Minibinder design against a SnoaL-like polyketide cyclase family protein

A lone tryptophan, set in a helix near proline-rich loops, marked the site examined on this SnoaL-like polyketide cyclase family protein from Mycobacteriales. All structures and binding effects described here were computed, and would need testing at the bench.

Target sequence: MSSTTAHLANYPARYFAAWNQRDIDVALAVIADDIEWIDPSLPEPLTDRAGAKWFFESAWAAFPDIVFEPVGQPLVDERLGRVAHEWVMRGNYTGSGFPPGVEPTGNRFELGGCDVWNVDASGRAVRVRAFYDAGDFVRQLGLA

Starting binder, 69 residues: MTLREYFRERLEEIIRRARKLGNKELEERAKRAKRKLERPSSRYEWAAFAISIAKEVKKLKSELEEEEA

In silico complex, binder last:
Amino acid sequence: MSSTTAHLANYPARYFAAWNQRDIDVALAVIADDIEWIDPSLPEPLTDRAGAKWFFESAWAAFPDIVFEPVGQPLVDERLGRVAHEWVMRGNYTGSGFPPGVEPTGNRFELGGCDVWNVDASGRAVRVRAFYDAGDFVRQLGLA
Amino acid sequence: MTLREYFRERLEEIIRRARKLGNKELEERAKRAKRKLERPSSRYEWAAFAISIAKEVKKLKSELEEEEA
């Protein structure tokens, strides 16, 4: 395994650890300042560090026990500087996200998906693209 | 599928079914929700907006199904 391939293959674990530790400093350390972050629950890509910070904190506020569990091994595309990894996301909708005044349902969720990351030489994602069924997520949350 | 796409599809189906029933009030409420859904929004507005739309879609669907029964 080349050092570039090993570098890419190690990224998803760092990303999942950031989410699972719920530590904003750890999370922002795996994300580039000019990140492009595409997620099915977002109306448009996030394009900066402030957006990424907001996204992490909003998710943790709504889902204080959210965890991502990796499925299998990462899939590396060394030529394009990217890596993909399948996951299962679990948690309970017990906290208030945005907006104020919306009560959490208390519902448990469990949802499979996959992320694809482009990773720079410093080990930070310059692009995150999440793939999952947001409709299924909303149904599990009790919101549709 | 994104949340916007998900709710768009649900609202379009509600519009079609409301038309078939001849229920102009339900049709117009669903169209109004769809126009709100299609407007550009910041990430800060979206969370509030997405939840508000989800609740309206659920309510419209329930009313539609009650009439079809």
């Amino acid at each position: 395994m080349s050092s570039t391939t090993a570098h890419l293959a190690n990224y998803p674990a760092r990303y999942f650890a950031a989410w699972n530790q719920r530590d904003i400093d750890v999370a922002l350390a795996v994300i580039a300042d000019d990140i492009e972050w595409i997620d099915p629950s977002l109306p448009e890509p996030l394009t900066d560090r402030a957006g990424a910070k907001w996204f992490f904190e909003s998710a943790w506020a709504a889902f204080p026990d959210i965890v991502f569990e990796p499925v299998g091994q990462p899939l590396v595309d060394e030529r394009l500087g990217r890596v993909a990894h399948e996951w299962v996301m679990r948690g309970n909708y017990t906290g208030s996200g945005f907006p104020p005044g919306v009560e959490p349902t208390g519902n448990r969720f469990e949802l499979g998906g996959c992320d694809v990351w482009n990773v720079d030489a410093s080990g930070r994602a310059v692009r995150v693209r999440a793939f999952y069924d947001a409709g299924d997520f909303v149904r599990q949350l009790g919101l549709a | 599928m994104t949340l916007r796409e998900y709710f768009r599809e649900r609202l379009e189906e509600i519009i079609r079914r409301a038309r078939k029933l001849g229920n102009k009030e339900l049709e117009e409420r669903a169209k109004r929700a769809k126009r709100k859904l299609e407007r550009p929004s910041s990430r800060y507005e979206w969370a509030a907006f997405a939840i508000s739309i989800a609740k309206e879609v659920k309510k419209l669907k329930s009313e539609l199904e009650e009439e079809e029964a």

The starting binder had no reliably modelled position on the target. Each variant was built from the current lead and compared with it, and mutations always refer to the binder.

1. L3M+A48E altered helices 1 and 3, where neither original residue had contacts that could be assigned. The variant was predicted to leave the binder better able to bind, and became the current lead. M3 formed a backbone-to-backbone hydrogen bond with target P40 and rested against target S41 and V138, while E48 only grazed target P99. Methionine's flexibility may have helped helix 1 settle, although the two mutations were not separated.

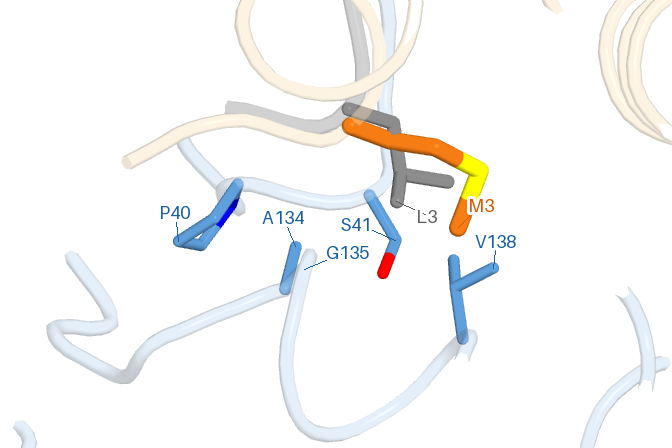
L3M near target P40, S41 and V138, with the old side chain in gray, the new one in orange and target residues in blue. Here and below, any dashes link polar atoms that lie close in one sampled model; the text counts only contacts that most of the models share.

2. A47P+A54E replaced two helix 3 alanines that lay against target F98 and L143, respectively. When the pair was introduced, predicted binding declined steeply. The binder no longer had a dependable placement. Proline may have distorted the helix, or the glutamate may have been poorly accommodated beside a leucine in this design.

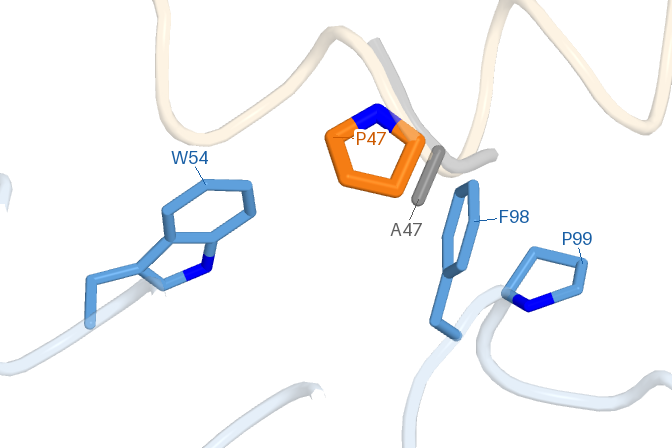
A47P with target W54, F98 and P99.

3. R4Q+R43F+A47I removed an arginine that brushed target P43, another that lay on target L46 and formed a salt bridge with target D48, and the alanine facing target F98. Bearing these substitutions, the binder was expected to bind far less strongly. No credible complex emerged. Loss of the salt bridge or crowding by the branched isoleucine could have contributed.

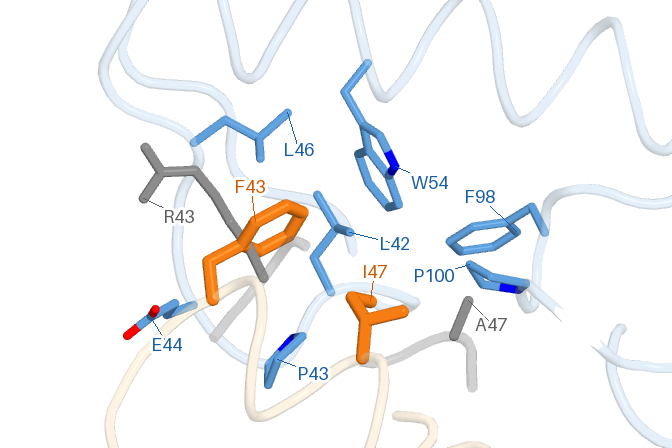
R43F+A47I with target L46, W54 and F98.

4. T2V+A47F changed the N-terminal threonine resting on target P40 and, again, the alanine against target F98. The variant was computed to be much less able to bind. Its position on the target was again uncertain. A rigid ring may have been too bulky at position 47, but the lost threonine hydroxyl was also a candidate.

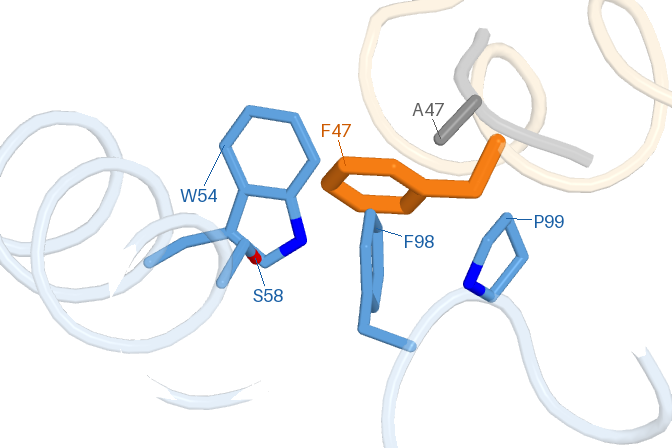
A47F with target W54, F98 and P99, the variant superimposed on the earlier design's pose.

5. I51G+A54V exchanged a helix 3 isoleucine touching target P99, V102 and L143, and the alanine beside target L143. With both in the current lead, modelled binding improved, and they were kept. G51 made only faint contacts, while V54 covered target V102 and L143. Binder A47 now met target P100 and binder K55 met target V102, although the salt bridge to target D48 disappeared. Moving bulk one turn along the helix probably let it seat differently against this nonpolar patch.

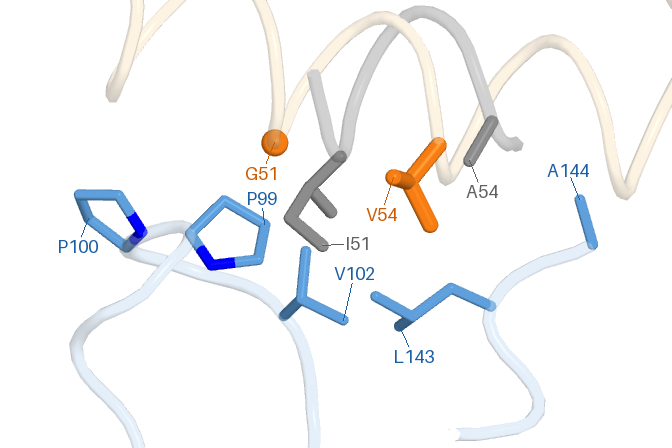
I51G+A54V with target P99, P100, V102 and L143.

6. R43P+A47M replaced the arginine then lying on target L46, G51 and W54, and the alanine on target P100. The resulting binder was predicted to bind more strongly and became the current lead. Binder P43 nestled against target L42, E44, L46 and W54, and M47 spanned target W54, F98, P99 and P100. Binder Y6 also gained a hydrogen bond to the backbone of target A144. Proline generally suits the start of a helix, and unbranched methionine plausibly fitted among the target's rings in a way that proline, isoleucine and phenylalanine had not.

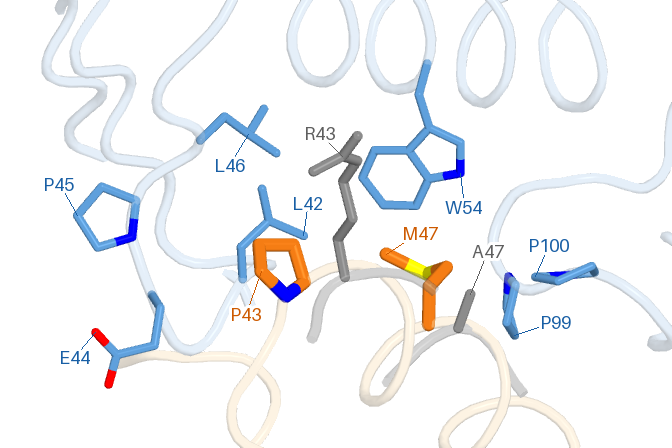
R43P+A47M with target L42, L46, W54, P99 and P100.

7. S41R+W46F changed a loop serine that skimmed target P43 and E44, and a helix 3 tryptophan that touched target L42 and P43 and hydrogen-bonded to the backbone of target S41. The variant was thought to be better able to bind, and both mutations were carried forward. R41 stayed peripheral, and F46 retained only the contact with target P43. The contacts did not explain the gain.

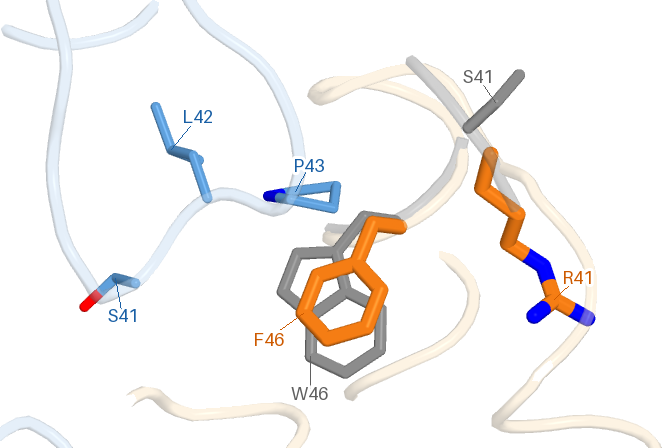
W46F+S41R with target S41, L42 and P43.

8. Y44H+V54E altered the helix 3 residues lying on target W54 and L143, respectively. When they were introduced, predicted binding held roughly steady, and the current lead was retained. H44 still touched the tryptophan, while E54 kept target L143 and hydrogen-bonded to the backbone of target A144. That bond may have offset losses elsewhere: binder F7 left target V138 and A144, and binder K58 lost its bond to the backbone of target G142. Glutamate at position 54 was thus tolerable in this setting, unlike the combination in variant 2.

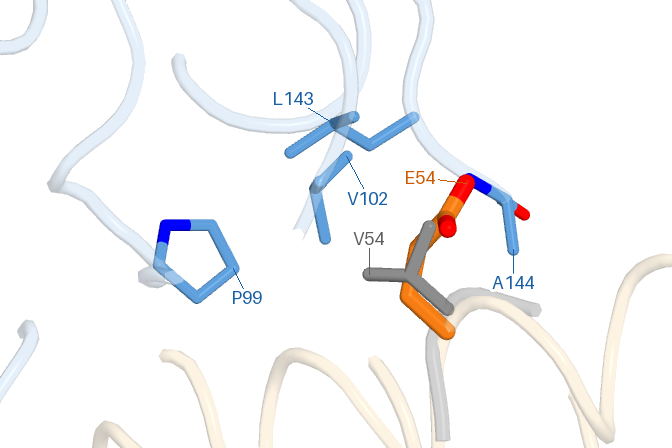
V54E with target V102, L143 and A144.

9. Y6E+S42M removed a helix 1 tyrosine that covered target G135, V138 and A144 and bonded to the backbone of the last, along with a loop serine barely reaching target P43. Bearing both, the binder was expected to bind less strongly. E6 formed a salt bridge with target R139 but lacked the V138 contact and the hydrogen bond, while M42 met target E44. An exposed charge pair was probably a poor trade for the ring's packing and hydrogen bonding.

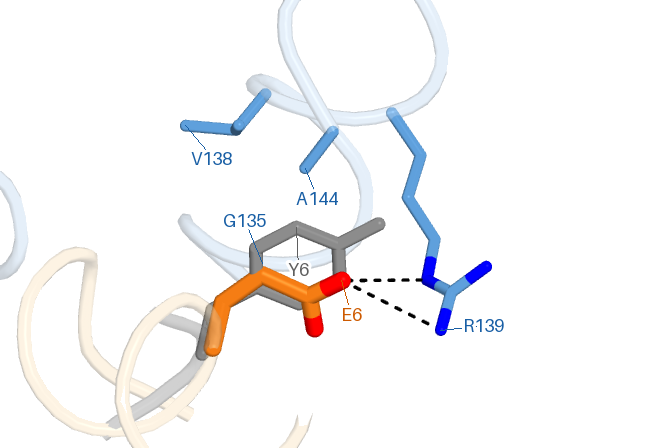
Y6E with target G135, V138, R139 and A144.

10. F7Y+A50S added a hydroxyl to each of two residues, one in helix 1 against target V138 and A144, the other in helix 3 against target P99. The variant was predicted to be far less able to bind. Y7 kept the same neighbors, and S50 scarcely reached the proline. Placing polar groups against nonpolar surface may have been costly, although the small change in contacts did not account for so large a drop.

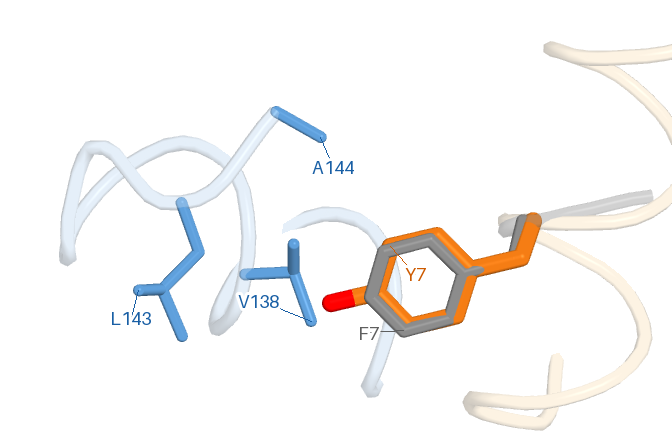
F7Y with target V138, L143 and A144.

11. R4H+M47H+K55I changed the arginine brushing target P43, the methionine among target W54, F98, P99 and P100, and a helix 3 lysine bonded to the backbone of target G101. When all three were introduced, computed binding fell sharply. H4 had no lasting contact, and I55 only grazed target G101. H47 bonded to the backbone of target G97 but gave up F98 and P99, and binder P43 lost target W54. A polar ring probably filled this hydrophobic cluster poorly, and isoleucine could not replace lysine's hydrogen bond.

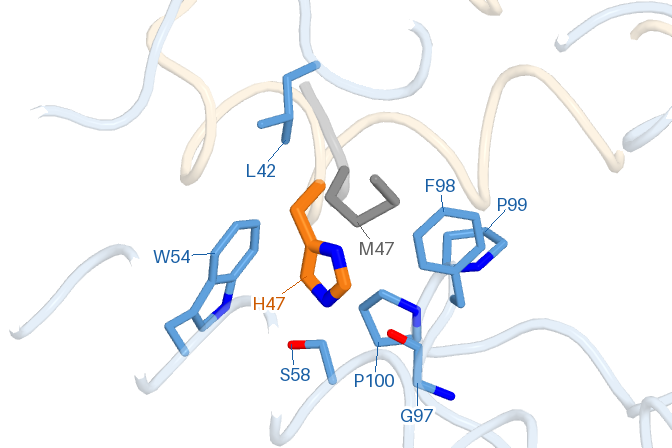
M47H with target W54, G97, F98, P99 and P100.

12. Y44P+A50I+K58R altered three helix 3 residues: the tyrosine on target W54, the alanine on target P99, and a lysine that touched target L143 and bonded to the backbone of target G142. With these substitutions, the binder was modelled to bind more strongly and became the current lead. P44 and I50 kept their predecessors' partners, while R58 bonded to the backbone at both G142 and L143. Arginine's extra donors and isoleucine's larger nonpolar surface may each have helped, even though binder R10 now sat close to the like-charged target R139.

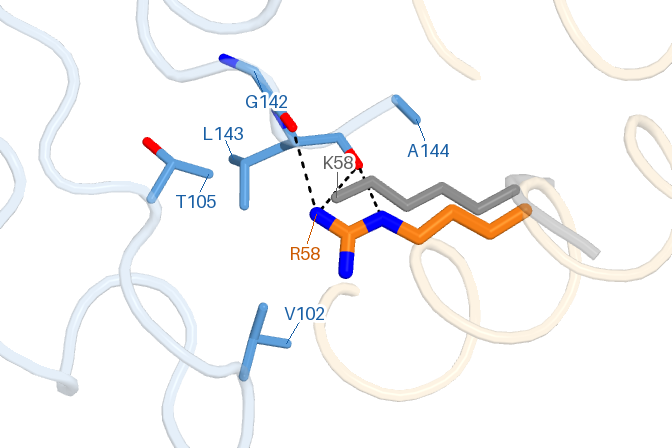
K58R with target G142, L143 and A144.

13. Y6H+V54E replaced the tyrosine that lay on target G135, V138 and R139 and bonded to target A144, and the valine on target V102 and L143. The variant was thought to be about as able to bind, and was not adopted. H6 preserved the G135 and V138 contacts and the hydrogen bond, suggesting that another ring with a donor could stand in for tyrosine. E54 again bonded to the backbone of target A144, perhaps balancing its lost V102 contact and the bond from binder R58 to target L143, which also disappeared.

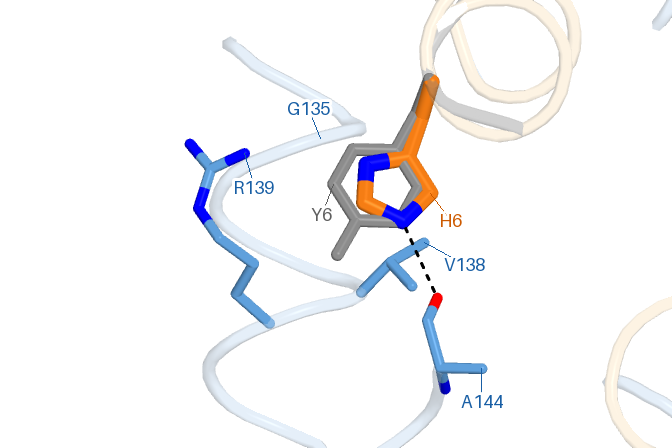
Y6H with target G135, V138, R139 and A144.

14. M1E+T2V changed the binder's N-terminus, where M1 touched target G135 and made a backbone-to-backbone hydrogen bond with target A134, and T2 rested on target P40. When the pair was introduced, predicted binding dropped severely. E1 moved to target L42 and P43, and V2 to target A134. Binder M3 lost its backbone bond to target P40, and binder Y6 and F7 each lost a contact. The N-terminus appeared to have slipped out of register. T2V had also featured in variant 4, but was never tested alone.

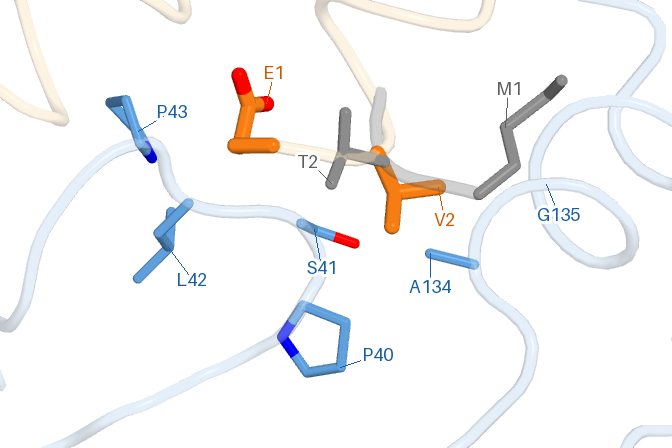
M1E+T2V with target P40, L42, P43 and A134, the old binder superimposed on the new pose.

15. M1Q+V54T put polar residues in place of the methionine at target A134 and G135 and the valine on target V102 and L143. Bearing these, the binder was expected to bind with essentially unchanged strength, so the current lead stood. Both new residues reproduced the old contacts. The hydrogen bond at position 1 used the backbone and so presumably did not require methionine, while threonine closely matched valine's shape.

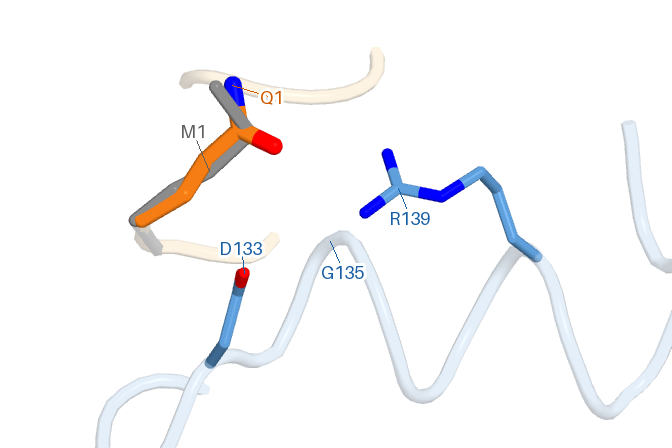
M1Q with target D133, G135 and R139.

16. R4E+P43L reversed the charge of the arginine skimming target P43 and replaced the binder proline set against target P43, E44, L46 and W54. The variant was computed to be much less able to bind. E4 remained marginal, L43 kept only target L46 and W54, and binder P44 lost the tryptophan. Leucine may have disturbed the fit at the start of helix 3. However, every variant that replaced R4 fared very poorly, so a role for that arginine could not be excluded.

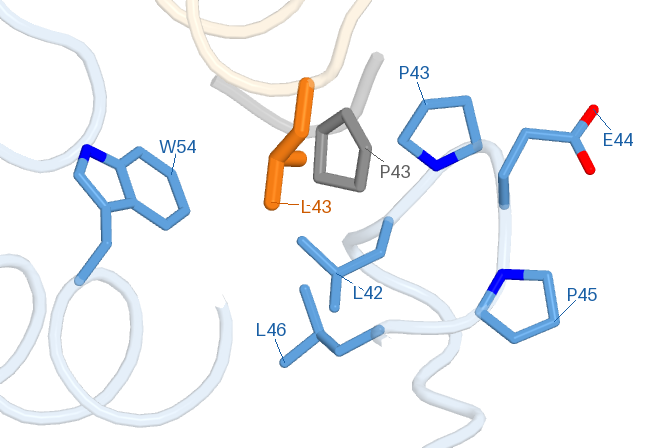
P43L with target P43, E44, L46 and W54.

The best design overall was variant 12, which also carried the mutations of variants 1, 5, 6 and 7. It had a confidently modelled interface and was predicted to bind far better than the starting binder.

Final sequence: MTMREYFRERLEEIIRRARKLGNKELEERAKRAKRKLERPRSPPEFMEFIGSIVKEVRKLKSELEEEEA

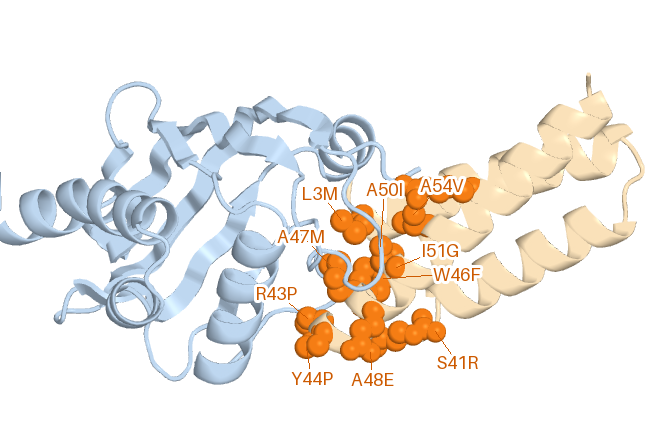
The final complex, with the target in pale blue, the binder in pale orange and side chains that differ from the start as orange spheres.

The predictions favored a largely nonpolar interface edged with hydrogen bonds to the target's backbone. Around target W54 and the F98 to P100 loop, they favored prolines at binder positions 43 and 44, flexible methionine at 47 and isoleucine at 50. Near target V102 and L143, they favored glycine at 51 paired with valine at 54, where threonine and glutamate were also tolerated, with binder K55 and R58 donating hydrogen bonds to the backbone. At the binder's N-terminal end, they favored methionine or glutamine at 1, T2 and M3 against target P40, a hydrogen-bonding ring at 6, and phenylalanine at 7 against target V138.

Since mutations always came in groups, the cautions were inferences. The predictions weighed against rings or branched side chains at binder position 47, added hydroxyls at 7 and 50, leucine at 43, replacing T2 or R4, and trading the ring at 6 for a salt bridge with target R139.